# A nanobody against an archaeal winged helix-turn-helix regulator

The target is a winged helix-turn-helix transcriptional regulator from Archaea, or possibly one domain of it. Its binding site includes helical residues L6, K9, A10 and R16, a helical stretch from S42 to A54, and loop residues such as D13, R39 and T40.

Target sequence: MKNELLILKALADETRLKIVELLIEGEKCVCEIFPYIKRTQSTISLQLEVLKKAGILDSKKQGRKVYYFISNNKIYSILELLGIKTDKKNKNNGNNKDYKNKTYKK

Starting nanobody: QVQLQESGGGLVQPGGSLRLSCAASGSTFIFDYMGWYRQVPGKERELVATIDKDGITKFADSARGRFTISRGNAKNTVYLQMNNLKPEDTAVYYCWSFTFDGSQIETWGQGTQVTVSS

Residues are numbered sequentially along each chain, without an antibody numbering scheme. All structures and effects here are a model's predictions, plausible but unmeasured. Each variant is built on and compared with the working design, the best one up to that point. Mutations are always in the binder.

## CDR1 and CDR3 against the helices

Y33G alters a CDR1 tyrosine that rests against target L46 and K53 and hydrogen-bonds to K53. The predicted effect is a much looser hold on the target. No reliable pose emerges, probably because glycine leaves nothing to cover L46 or the hydrocarbon stem of K53.

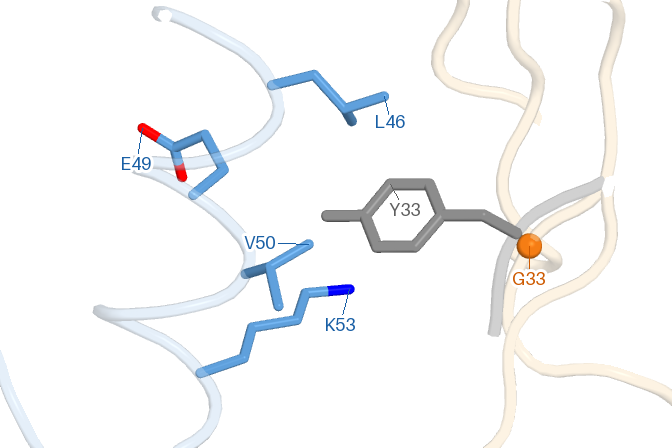
Y33G overlaid on the earlier pose near target L46, E49, V50 and K53, with the old side chain gray, the new one orange and target residues blue. Throughout, dashed lines are the polar contacts of just the one model drawn; the text goes by what most predictions agree on, which may be fewer bonds.

G102S changes a CDR3 glycine whose backbone hydrogen-bonds to target K9. With it, the binder is predicted to hold about as firmly. Serine only grazes target M1 and K9, which suggests that this bond is dispensable. G102 stays.

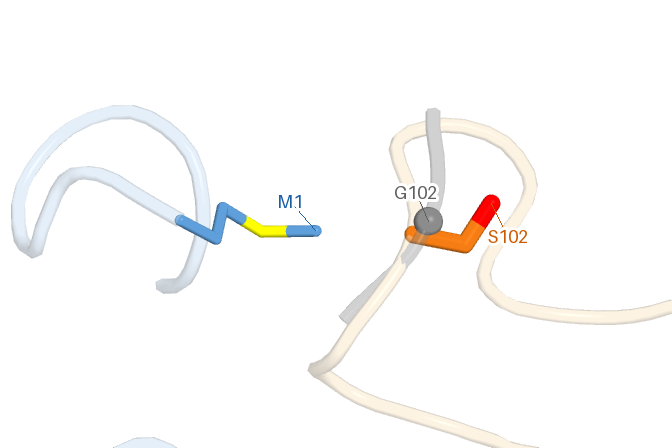
G102S with target M1.

F100E replaces a CDR3 ring lying against target L6, K53 and A54. The computed verdict for binding is severe impairment. The binder cannot be placed with confidence. Although glutamate could in principle pair with K53, it probably suits the nonpolar surface of L6 and A54 poorly.

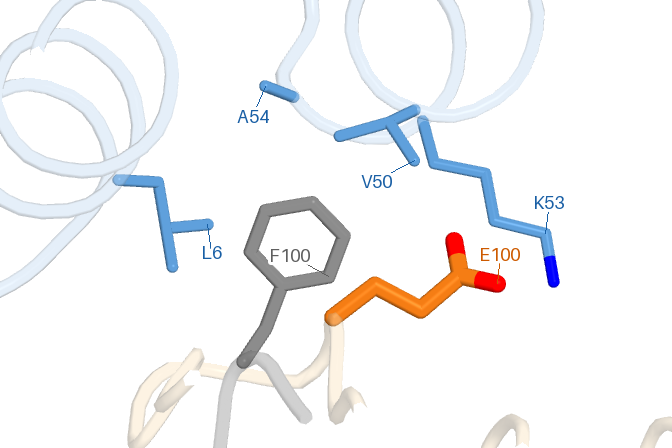
F100E overlaid on the earlier pose near target L6, V50, K53 and A54.

F98H changes the CDR3 phenylalanine that sits on target V50. In this binder, it sharply reduces predicted binding. The pose becomes uncertain, perhaps because histidine's smaller, polar ring is a poor partner for valine.

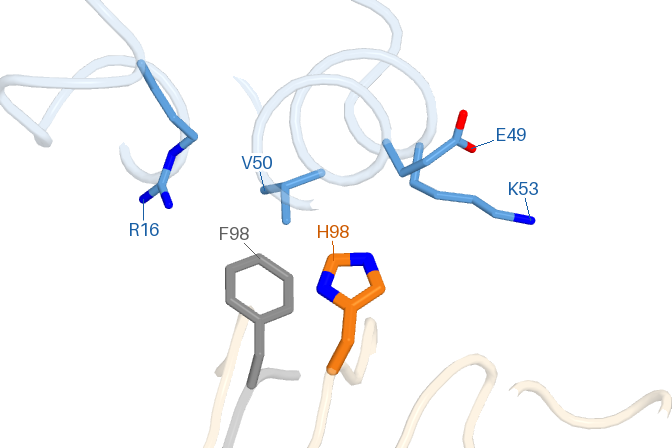
F98H with target R16, E49, V50 and K53.

I105L reshapes a CDR3 side chain that leans on target K9. The modelled hold is neither tighter nor looser. Leucine keeps K9 and also reaches A10, but the extra contact apparently adds little, and I105 stays.

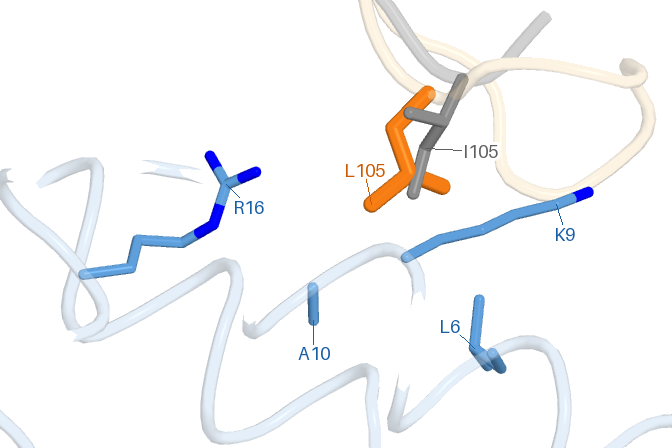
I105L with target L6, K9, A10 and R16.

F98K puts lysine in place of the ring on target V50. The binder is predicted to hold far less firmly. No dependable pose is found, and a likely cause is a positive charge on a nonpolar spot close to target R16.

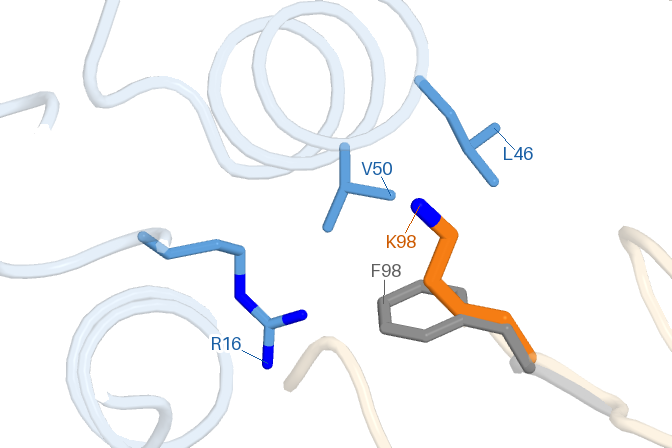
F98K overlaid on the earlier pose near target R16, L46 and V50.

## CDR1 beside target L46 and K53

Y33W exchanges the tyrosine that covers target L46 and hydrogen-bonds to K53. The predicted verdict is improvement, and this variant becomes the working design. Tryptophan gives up the hydrogen bond but spans L46, E49, V50 and K53, while binder D32 gains contact with K53. Broader coverage of the helix seems to outweigh the lost bond.

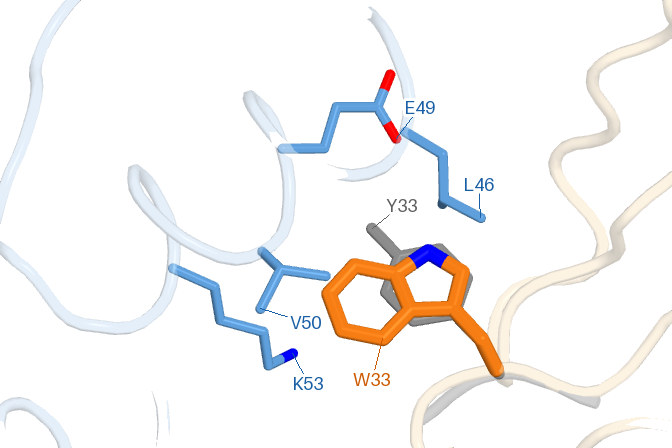
Y33W with target L46, E49, V50 and K53.

W33F swaps the double ring across those four target residues for a single one. This reduces predicted binding, so W33 stays. Phenylalanine keeps L46, V50 and K53 but misses E49, and binder D32 loses its contact with K53. The tryptophan's extra reach probably matters.

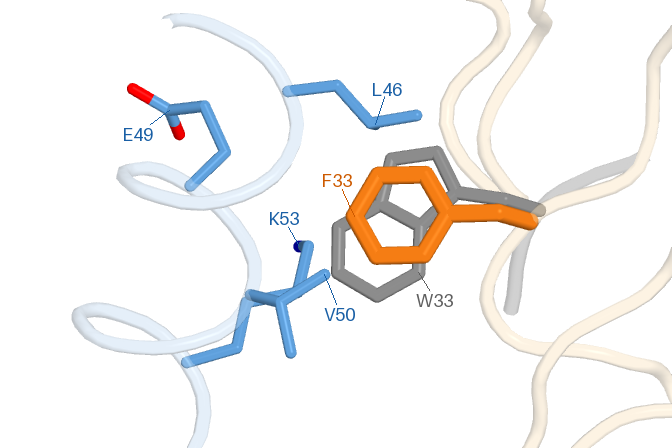
W33F with target L46, E49, V50 and K53.

## CDR3 around target K9 and V50

G102R replaces the glycine whose backbone bonds to target K9. The computed hold is looser. Arginine merely brushes K9, the backbone of binder S103 takes over the bond, and binder E44 ends up near the like-charged target E14. Since serine is tolerated here, arginine's bulk or its charge near K9 may be responsible.

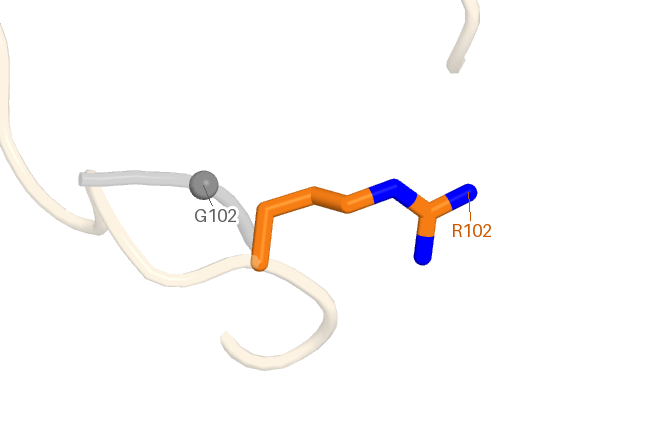
G102R, with no target residue close enough to draw.

F98R changes a ring that now touches target R16 as well as V50. The binder is expected to hold much less firmly. It has no trustworthy pose, as with histidine and lysine, so this spot appears to reject polar or positive side chains.

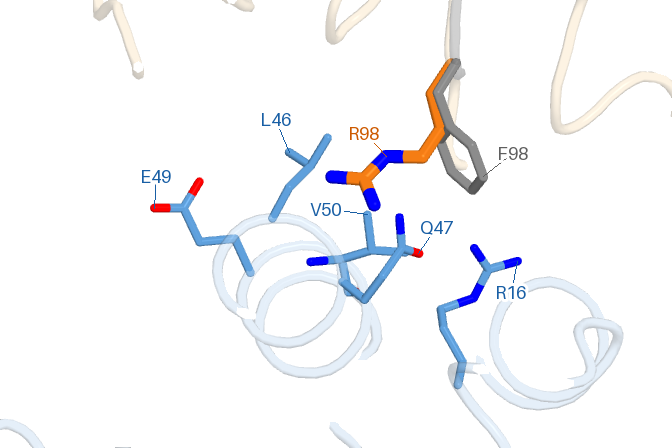
F98R overlaid on the earlier pose near target R16, L46, Q47, E49 and V50.

F100L alters a residue that now contacts target L6, K9, A10, K53 and A54 and bonds to K9 through its backbone. The modelled verdict is essentially no change, and F100 stays. Leucine loses K9 and A10 but keeps L6, K53 and A54. Set beside the glutamate result, this suggests that nonpolar character counts for more than aromaticity here.

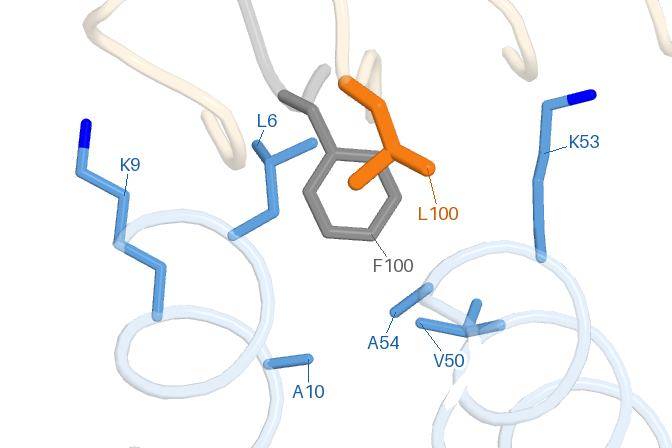
F100L with target L6, K9, A10, V50, K53 and A54.

## CDR2 and CDR1 along the S42 to A54 stretch

F59W enlarges a CDR2 residue that only skims target S42. It does not appreciably alter predicted binding and is not kept. Tryptophan makes the same glancing contact, so its added surface apparently goes unused.

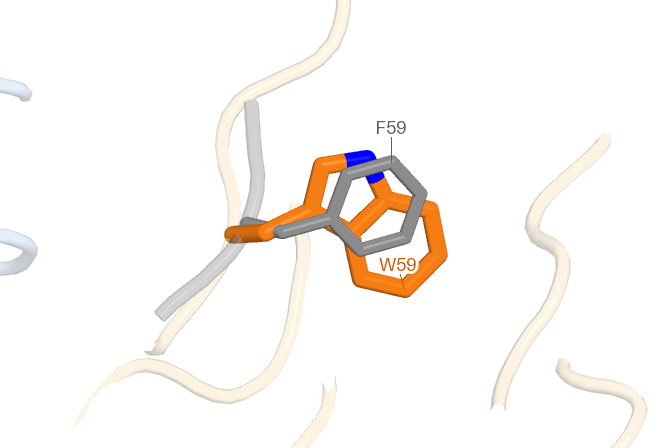
F59W, with no target residue close enough to draw.

W33L substitutes leucine for the ring spanning target L46, E49, V50 and K53. The predicted hold is far looser. The model settles on no convincing pose, suggesting that a hydrophobic side chain is insufficient without a broad, flat face.

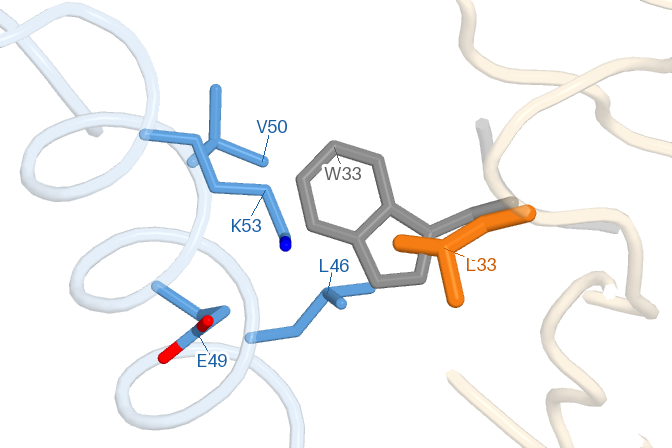
W33L with target L46, E49, V50 and K53.

F59I removes the ring at the edge of target S42. The binder is computed to hold about as firmly, and F59 stays. Isoleucine has no consistent contact with the target, so this position probably contributes little.

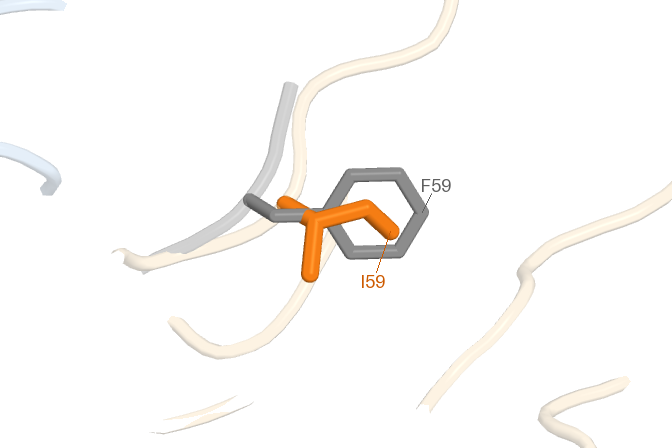
F59I, with no target residue close enough to draw.

## The CDR loops near target K9, S45 and K53

I105A shortens the side chain leaning on target K9. The predicted verdict is a large improvement, and this variant becomes the working design. Alanine still touches K9 and gains no new partner, so the contacts do not explain the gain. One possibility is that a small residue lets CDR3 settle more comfortably than either isoleucine or leucine does.

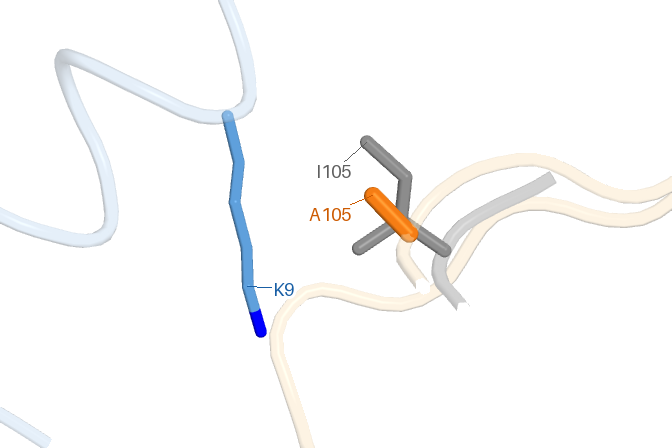
I105A with target K9.

D101R reverses the charge of a CDR3 residue in faint contact with target K9. Predicted binding is about the same, and D101 stays. Arginine is equally peripheral, so charge here seems unimportant. Binder K58 loses a salt bridge to target E49 and binder F100 stops packing against K9, both without evident cost.

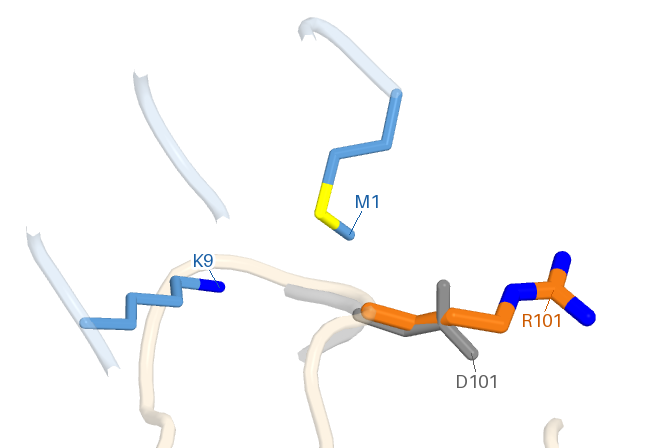
D101R with target M1 and K9.

W33I places a branched side chain where the ring covers target L46, E49, V50 and K53. The modelled hold is much looser. Isoleucine reaches only L46 and K53. Binder D32 loses its salt bridge to K53 and binder K58 leaves target S45, while a salt bridge gained between binder E106 and target R16 does not compensate. The large ring may support neighbouring contacts as well as making its own.

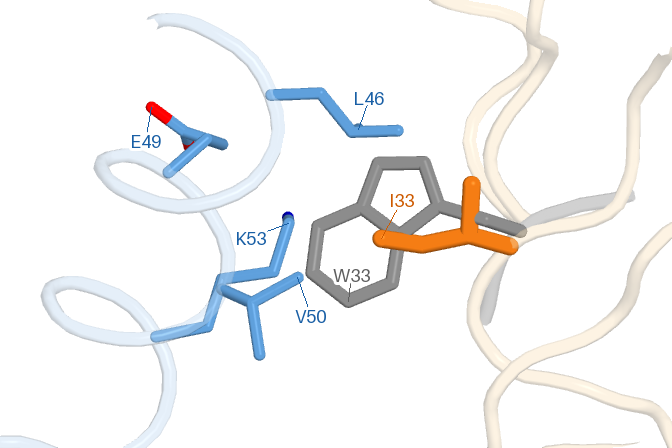
W33I with target L46, E49, V50 and K53.

K58H changes a CDR2 lysine that lies against target S45 and L46, hydrogen-bonds to S45 and forms a salt bridge with E49. The binder is predicted to hold less firmly, so K58 stays. Histidine only brushes S42, S45 and L46, although binder F98 gains contact with target R16. Shorter and mostly uncharged, it probably cannot supply lysine's polar interactions.

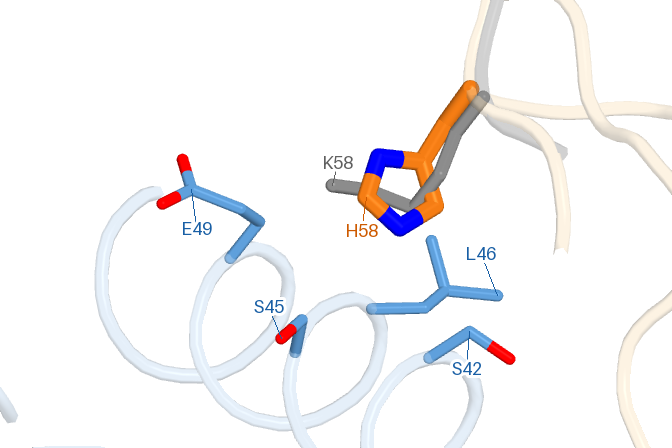
K58H with target S42, S45, L46 and E49.

## The whole interface

The best design overall carries Y33W and I105A. It is predicted to bind far better than the starting nanobody, with a confidently modelled interface.

Final sequence: QVQLQESGGGLVQPGGSLRLSCAASGSTFIFDWMGWYRQVPGKERELVATIDKDGITKFADSARGRFTISRGNAKNTVYLQMNNLKPEDTAVYYCWSFTFDGSQAETWGQGTQVTVSS

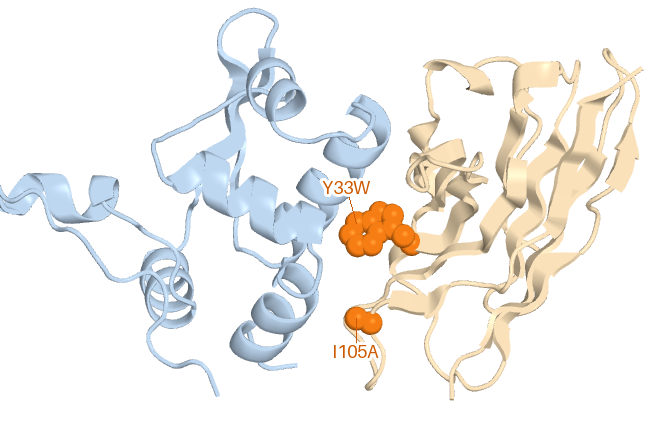
The final complex, with the target pale blue, the binder pale orange and the side chains that differ from the start as orange spheres.

The predictions favor broad nonpolar coverage of the target helix from L46 to A54. Binder position 33 does best with tryptophan, less well with tyrosine or phenylalanine, and poorly with glycine, leucine or isoleucine. Position 98 favors phenylalanine on target V50, while position 100 accepts phenylalanine or leucine against L6, K53 and A54. Near target K9, the model prefers small alanine at 105 and glycine or serine at 102. Lysine at 58 suits target S45 and E49, whereas positions 59 and 101 tolerate the changes tried.

Other binder residues contribute modelled contacts but are never mutated, so their preferences are unknown. D32 pairs with target K53, and Y37, T50 and W96 surround target L46. Framework residues E44 to L47 meet target R39 to L46, including a salt bridge from binder E46 to target R39.

The predictions argue against shrinking position 33, and against histidine, lysine or arginine at 98, glutamate at 100, arginine at 102 and histidine at 58.